Mutating a helical minibinder against a Bacillus DUF3221 protein

The site on this DUF3221 domain-containing protein from Bacillus poses a mixed chemical problem. Greasy side chains lie among charged and polar ones, spread over strands and loops. A binder has to cover the nonpolar patches while finding partners for the charges and backbone groups it shields from water. All structures and binding effects described here come from computation, not from measurement.

Target sequence: MRKIGILVLAFFAFISGCNDKEENKIKTPKMQNLVGFILFKDDKSAVFLEGKHAPEKEDFELSQDRLIRKYKNHVVILGLSQIENKEDLVAGKKMKVWFNTLKESDPPKATIKKFNWL

Starting binder, 71 residues: NNSEEKLKELEKDYKELKEQFENIMEIYKQIVEEAGEMSKKNLKLLIYLLRRKIMIFMEYLVEYLEKVAQQ

Modelled complex:
């Protein structure tokens, strides 16, 4: 859809107009993050859907292979071995997760260090 | 009341977009400023995350602009 390209350009112009000066020395944290939703979990791992939209009711009935085909790059496998409160993880609730490294398998895998609800 | 709630929603959506854009810019700056000092594996990771976060940001941006166009 050609209109999406025009909308993206308009947004970049809007952002540029709002901030004329940026800090010269912004120190980026080493830990990276993803925002999304857990679909399934077990003791060691969770299937995570990155994005704004909560999973559909039908998505909780799909296999991992079908989720990967449906959502492609949005699917991430989370390792849970480094968090103590993994029992507090709730499927279908929006959250942010943090990690230092990510394995570029298909789907990608990240062992998370912490999470927060959004 | 409906108008006030829609405005609050748009303000929240805008803040989320801004935070996403700032995170994208932080990763981009890290790549540009530190690429010569990074391992190839770490550089690949950051480029992958940058592309992933841009894709998610564009989805949010399209939705936001459609909401604004409905006003």
């Amino acid at each position: 859809m050609r209109k999406i390209g025009i909308l993206v350009l308009a947004f970049f112009a809007f952002i540029s107009g709002c901030n004329d000066k940026e800090e010269n020395k912004i120190k980026t944290p080493k830990m990276q993050n993803l925002v999304g939703f857990i679909l399934f979990k077990d003791d060691k791992s969770a299937v995570f859907l990155e994005g704004k939209h909560a999973p559909e009711k039908e998505d909780f009935e799909l296999s991992q292979d079908r989720l990967i085909r449906k959502y492609k790059n949005h699917v991430v496998i989370l390792g849970l071995s480094q968090i103590e409160n993994k029992e507090d993880l709730v499927a279908g609730k929006k959250m942010k997760v943090w990690f230092n490294t990510l394995k570029e398998s298909d789907p990608p895998k990240a062992t998370i260090k912490k999470f927060n609800w959004l | 009341n409906n108008s006030e709630e829609k405005l609050k929603e748009l303000e929240k959506d805008y803040k989320e977009l801004k935070e996403q854009f700032e995170n994208i810019m932080e990763i981009y700056k890290q790549i540009v400023e530190e690429a010569g000092e990074m391992s190839k594996k770490n550089l690949k990771l950051l480029i992958y995350l940058l592309r992933r976060k841009i894709m998610i940001f564009m989805e949010y941006l399209v939705e936001y602009l459609e909401k604004v166009a409905q006003q």

The binder's second helix supplies most of the starting interface, with some help from the first. Mutations always refer to the binder, and target residues are labelled as such. Each candidate is built on the current lead and compared with it.

Candidate 1. L45S/Y48F is predicted to bind far better than the starting design. On the second helix, L45 rests against target L102, whereas the smaller serine hydrogen bonds to that residue's backbone. F48 keeps the tyrosine's contacts with target L102 and P108 and adds target E104. Binder L49 also reaches target L102, while R52 loses some packing with target E50. A polar anchor beside a nonpolar ring plausibly suits this loop, though neither mutation is tested alone. This becomes the current lead.

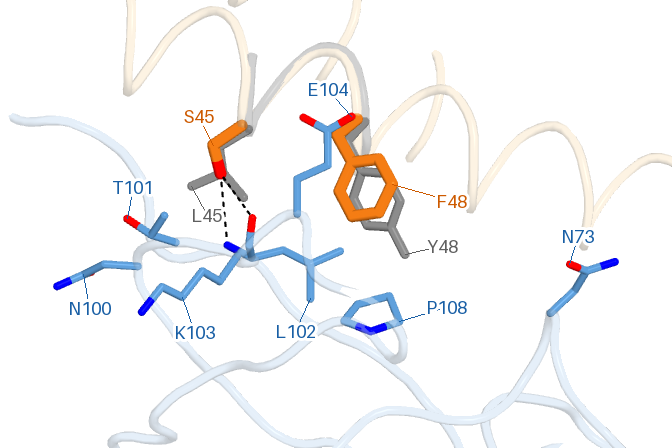
Y48F and L45S near target L102, E104 and P108, with old side chains in gray, new ones in orange and target residues in blue. Dashes in these pictures mark polar contacts in a single prediction; only those that persist from model to model count as bonds in the text.

Candidate 2. F21I/E59Q/E63F is far less likely to bind, by the model. In the lead, F21 on the first helix lies against target F12 and I15, while E59 and E63 on the second hydrogen bond to target H74 and H53. The mutations remove an aromatic ring and both acidic partners of the histidines. No reliable complex emerges, so the cause stays open, and the lead stands.

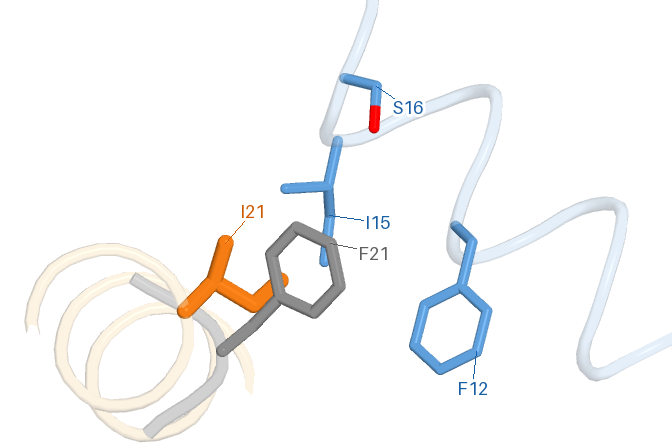
F21I near target F12, I15 and S16, with the variant laid onto the earlier pose.

Candidate 3. For Y14E/F21Y/N42Y, predicted binding is much worse. Y14E puts a charge where a ring meets target F14, F21Y adds a hydroxyl beside greasy target F12 and I15, and N42Y enlarges a residue that grazes target T101. Polar groups may be unwelcome at those nonpolar contacts, but the model cannot place this binder with confidence. It is set aside.

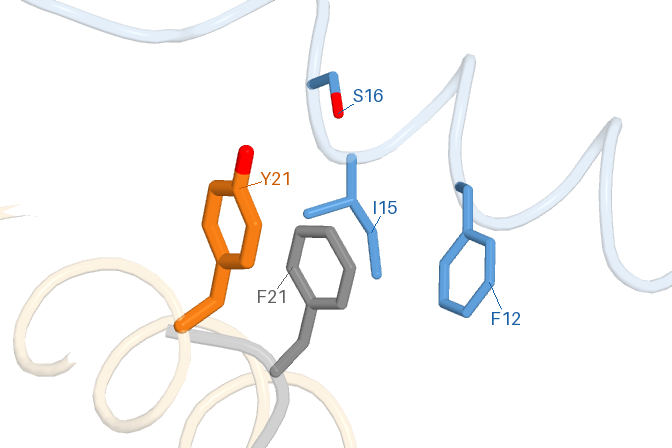
F21Y beside target F12, I15 and S16, superposed on the earlier pose.

Candidate 4. L49I/K53F/Y60D, all on the second helix, is predicted to bind worse. I49 retains the leucine's contacts with target Q32, F99 and L102 and adds target T101. F53 leans on target Q32 and L34 but cannot make the lysine's hydrogen bond to the backbone of target N33. Y60 covers target G51, K52 and H53 and bonds to the backbone of target K52, which the short D60 only brushes. The binder shifts, gaining a salt bridge to target E104 but losing those to target K52 and K94. The new contacts apparently do not repay the losses, and the lead is unchanged.

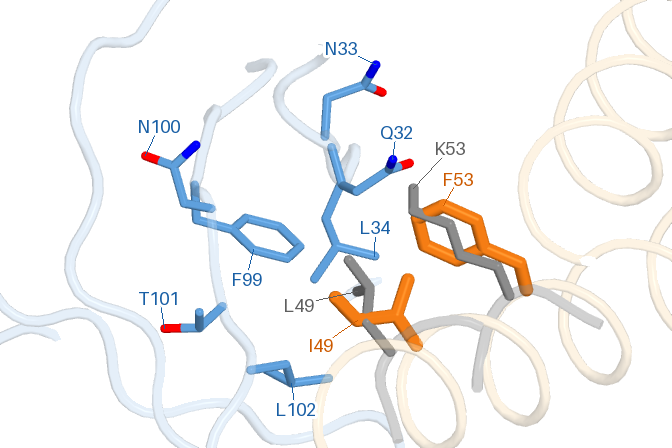
L49I and K53F among target Q32, N33, L34, F99 and L102.

Candidate 5. With F48L/L49K/R52W, the model finds binding far less likely. These mutations take the ring away from target L102 and P108, put a charge by nonpolar target F99, and remove the arginine that pairs with target E50 and the backbone of target N73. Any of these could be costly, and the predicted placement is too uncertain to distinguish them. None is kept.

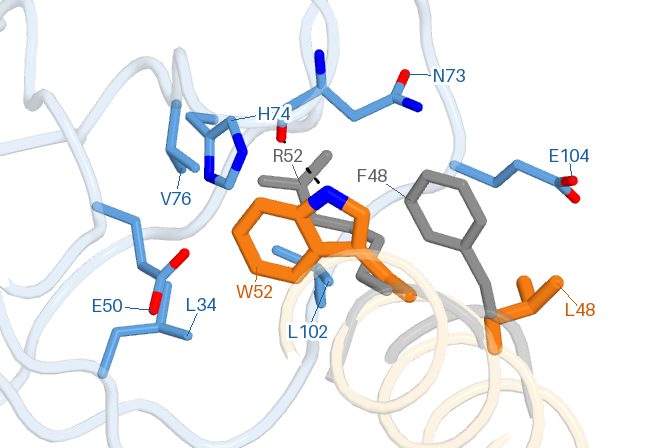
R52W and F48L with target E50, N73, H74, L102 and E104.

Candidate 6. E22A/I31V/K44R is predicted to bind better. Positions 22 and 31, on the first helix, have no lasting target contact before or after. On the second helix, K44 only skims target E104, while R44 forms a salt bridge with it. Arginine's longer reach and broad charged tip are a reasonable explanation, although the other mutations could contribute indirectly. All three enter the current lead.

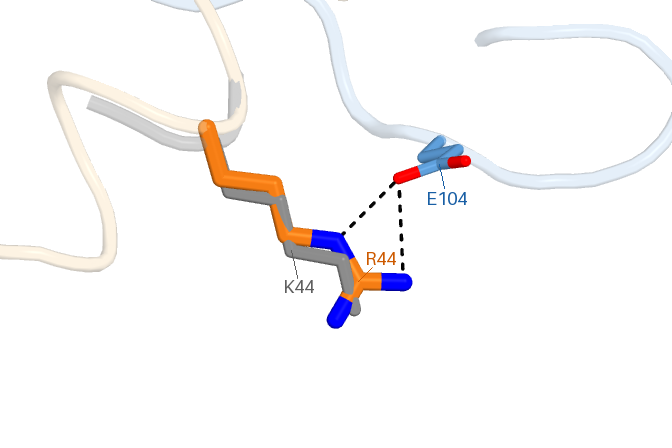
K44R beside target E104.

Candidate 7. The prediction for E26K/R52K/Y60Q is much worse binding. Reversing the charge at first-helix position 26 removes a salt bridge to target K30. K52 in the binder still bonds to the backbone of target N73 and now meets target L34, but it loses the arginine's contacts with target E50 and P108. Q60 touches target K52 without the tyrosine's wider coverage or backbone bond, and the binder moves. A positive charge at position 52 does not by itself seem to secure the salt bridge. The lead stays.

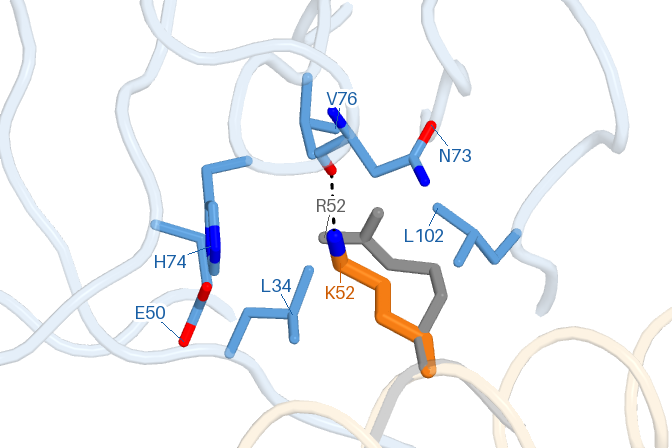
R52K near target L34, E50 and N73, with the old binder laid onto the new pose.

Candidate 8. S45Y/M55Q/Y60R is far less likely to bind, according to the model. Y45 spreads over target T101, K103 and E104 but gives up the serine's bond to the backbone of target L102. Q55, on the same helix, hydrogen bonds to target N73 where methionine rests against it. R60 makes only glancing contact with target G51 and K52, perhaps because it brings like charges together, though the acidic and neutral replacements also lose the ring's coverage. The pose changes, and the candidate is dropped.

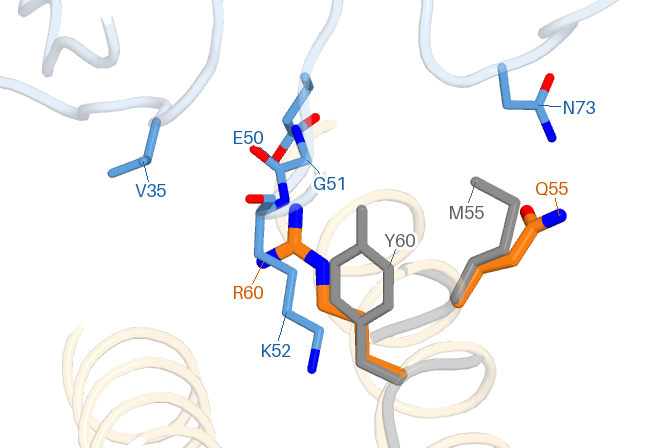
Y60R and M55Q near target G51, K52 and N73, with the old binder overlaid on the new pose.

Candidate 9. K29R/E37Q/L46N is more likely to bind, by the model. Position 29 on the first helix makes no steady contact in either form, and Q37 gains just a faint one with target I26. On the second helix, N46 touches target Q32 less than leucine does, while neighboring S45 now also nestles against target T101. These small changes do not clearly explain the gain. The candidate becomes the current lead.

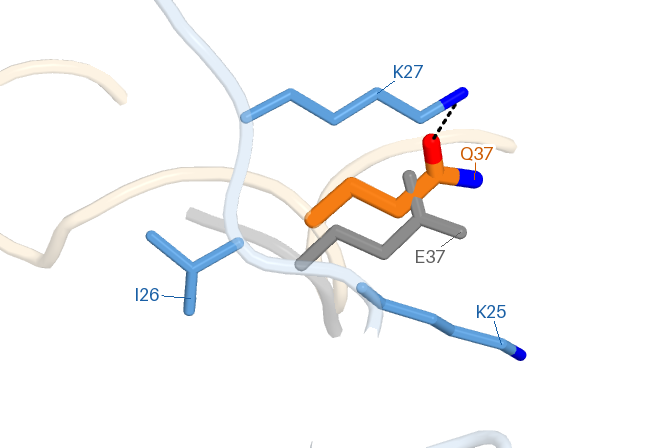
E37Q near target K25, I26 and K27, with the old binder placed on the new pose.

Candidate 10. L49F/R52Y is predicted to bind far worse. F49 keeps the leucine's partners and adds target L34. Y52 lies against target L34, N73, L102 and P108 and preserves the backbone bond to target N73, but it cannot form a salt bridge with target E50. The binder shifts, and its first helix loses salt bridges to target K52 and K94 and a hydrogen bond to target Q32. Extra nonpolar contact appears a poor exchange for these polar links, and the lead holds.

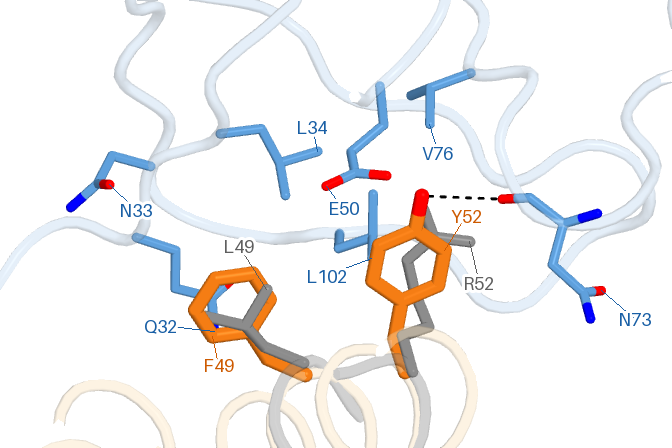
L49F and R52Y among target Q32, L34, E50, N73 and L102, with the old binder laid onto the new pose.

Candidate 11. By the model, S45N/K53L is much less likely to bind. Both original residues hydrogen bond to target backbone, S45 at L102 and K53 at N33. Leucine has no side-chain donor, and asparagine, like the tyrosine tried earlier, may be too large for the serine's niche. Without a dependable structure this remains conjecture. Neither mutation is carried forward.

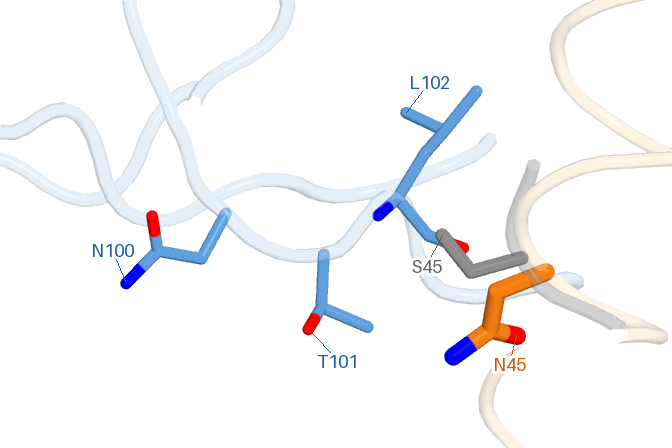
S45N near target N100, T101 and L102, with the variant overlaid on the earlier pose.

Candidate 12. Predicted binding is far worse for E34L/G36E/I56L. On the first helix, E34 lightly touches target K30 and G36 has no steady partner. On the second, I56 fits against target E50 and H74, where leucine's different branching might matter. The model settles on no convincing arrangement, so contacts cannot explain the result. The lead is retained.

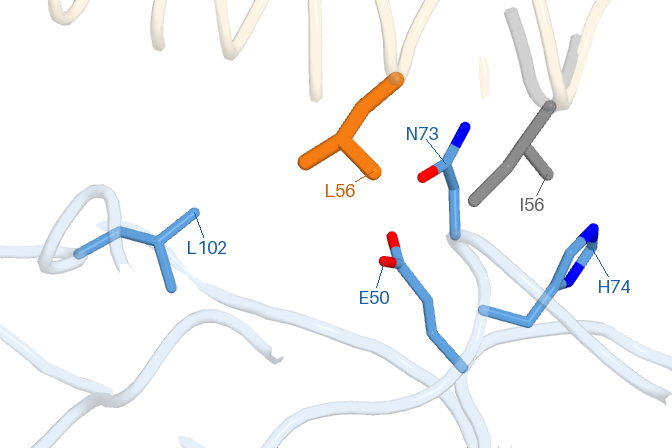
I56L by target E50, N73, H74 and L102, superposed on the earlier pose.

Candidate 13. N42W/R52T is also predicted to bind much worse. N42 hydrogen bonds to target T101 in the current lead, while W42 finds no steady partner. The short T52 touches target L102 but loses the arginine's links to target E50, N73 and P108. The binder repositions and loses its salt bridge to target K94. Threonine probably lacks both the reach and the charge this spot favors. The candidate is discarded.

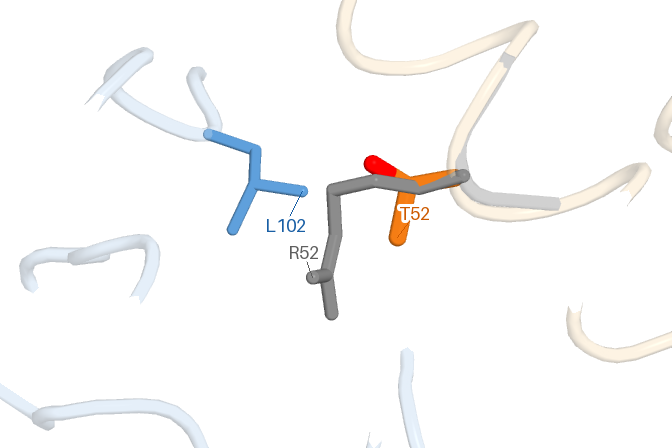
R52T beside target L102, with the old binder placed on the new pose.

Candidate 14. The model makes G36N/R52Y/M55S far less likely to bind. Position 36 stays off the interface, and S55 replaces methionine's packing against target N73 with a hydrogen bond. Y52 repeats its contacts from candidate 10, again without the salt bridge to target E50, and again the binder shifts. The same outcome with different accompanying mutations strengthens the suspicion that losing arginine is costly. The lead remains.

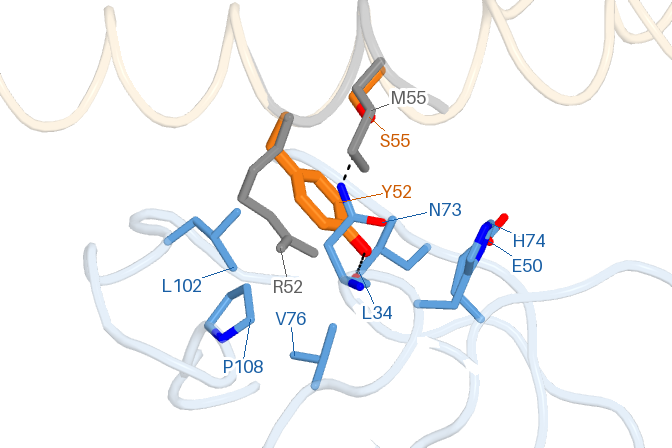
R52Y and M55S near target L34, E50, N73 and P108, with the old binder overlaid on the new pose.

Candidate 15. Q37S/N42Q is predicted to bind about as well as the current lead. S37 loses the faint contact with target I26. Q42 gives up the hydrogen bond to target T101 and merely brushes target P29 and N100. Both original contacts therefore seem dispensable, and with no clear gain the lead stays.

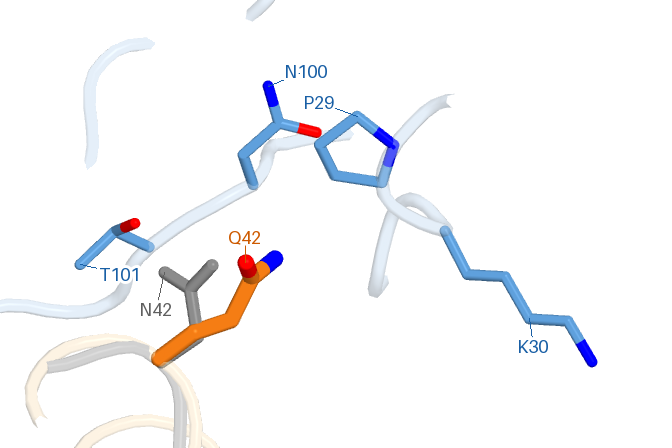
N42Q near target P29, K30, N100 and T101.

Candidate 16. N23D/I27T is far less likely to bind, by the model. These first-helix residues only graze target N33 and Q32, respectively. The mutations add a charge and replace a greasy side chain with a polar one, but such light contacts do not account for so large an effect, and no trustworthy pose results. Neither is adopted.

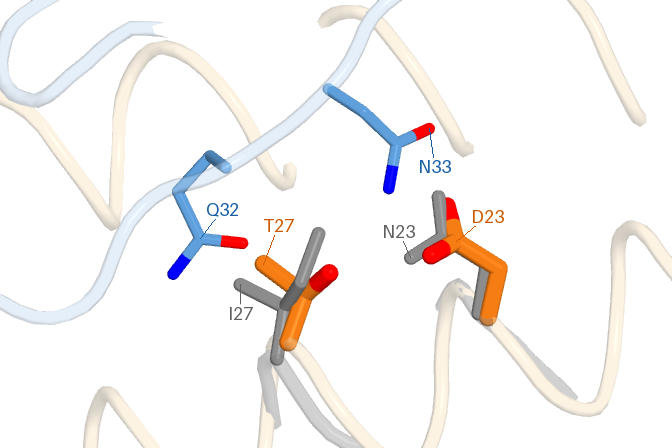
N23D and I27T near target Q32 and N33, with the variant laid onto the earlier pose.

Candidate 17. D13E/I27S/L49Y is predicted to bind far worse. On the first helix, E13 keeps the aspartate's charge but loses its salt bridge to target K52, and S27 loses the light contact with target Q32. Y49 preserves the leucine's contacts and adds a bond to the backbone of target N33. The binder shifts, gaining a salt bridge from K53 to target E50 but losing the one to target K94. As before, a ring at position 49 accompanies a displaced binder, though it is never tested alone. The lead is unchanged.

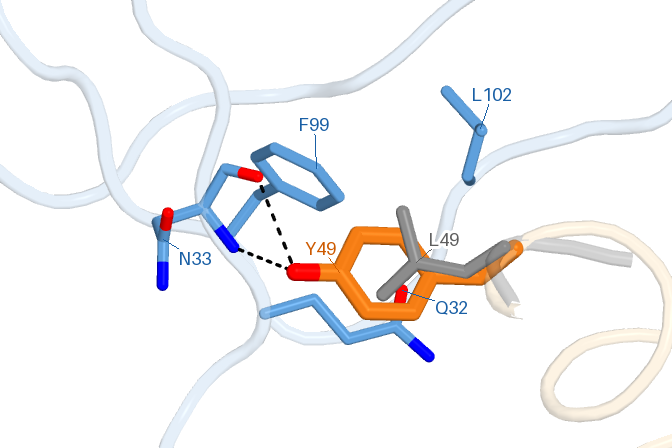
L49Y among target Q32, N33, F99 and L102, with the old binder laid onto the new pose.

The best design overall is candidate 9, carrying E22A/K29R/I31V/E37Q/K44R/L45S/L46N/Y48F. It is predicted to bind far better than the start, with a confidently modelled interface.

Final sequence: NNSEEKLKELEKDYKELKEQFANIMEIYRQVVEEAGQMSKKNLRSNIFLLRRKIMIFMEYLVEYLEKVAQQ

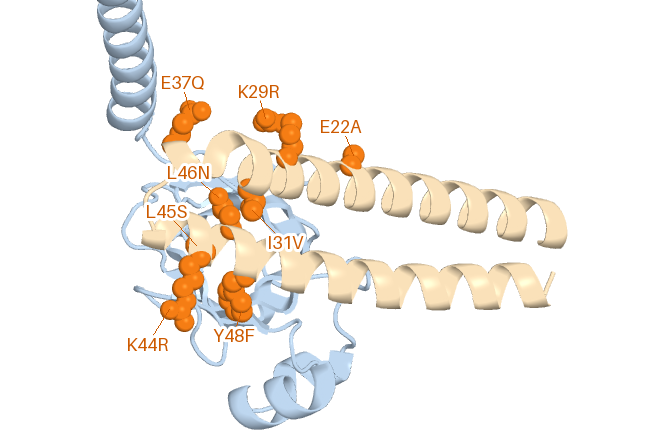
The final complex, with the target pale blue, the binder pale orange and side chains that differ from the start as orange spheres.

The predictions favor a second helix that combines compact nonpolar packing with well-placed polar groups. F48 and L49 cover the patch around target F99, L102 and P108, with a small hydrogen-bonding serine at 45 and an arginine at 44 for target E104. R52 links target E50 to the backbone of target N73, K53 bonds to the backbone of target N33, and M55 and I56 lie against target N73 and H74. Y60 covers the loop from target G51 to H53, flanked by E59 and E63, which bond to the target histidines. From the first helix, D13 and E16 pair with target K52 and K94, and Q30 bonds to target Q32.

Because the mutations come in groups, individual preferences remain inferences. The predictions argue most consistently against replacing R52. They also disfavor removing the ring at 60, enlarging S45, exchanging L49, making position 53 nonpolar, or making 27 or 55 polar. Positions 37 and 42 tolerate modest polar changes. Above all, they discourage gaining local contact at the price of shifting the binder off its salt bridges and backbone hydrogen bonds.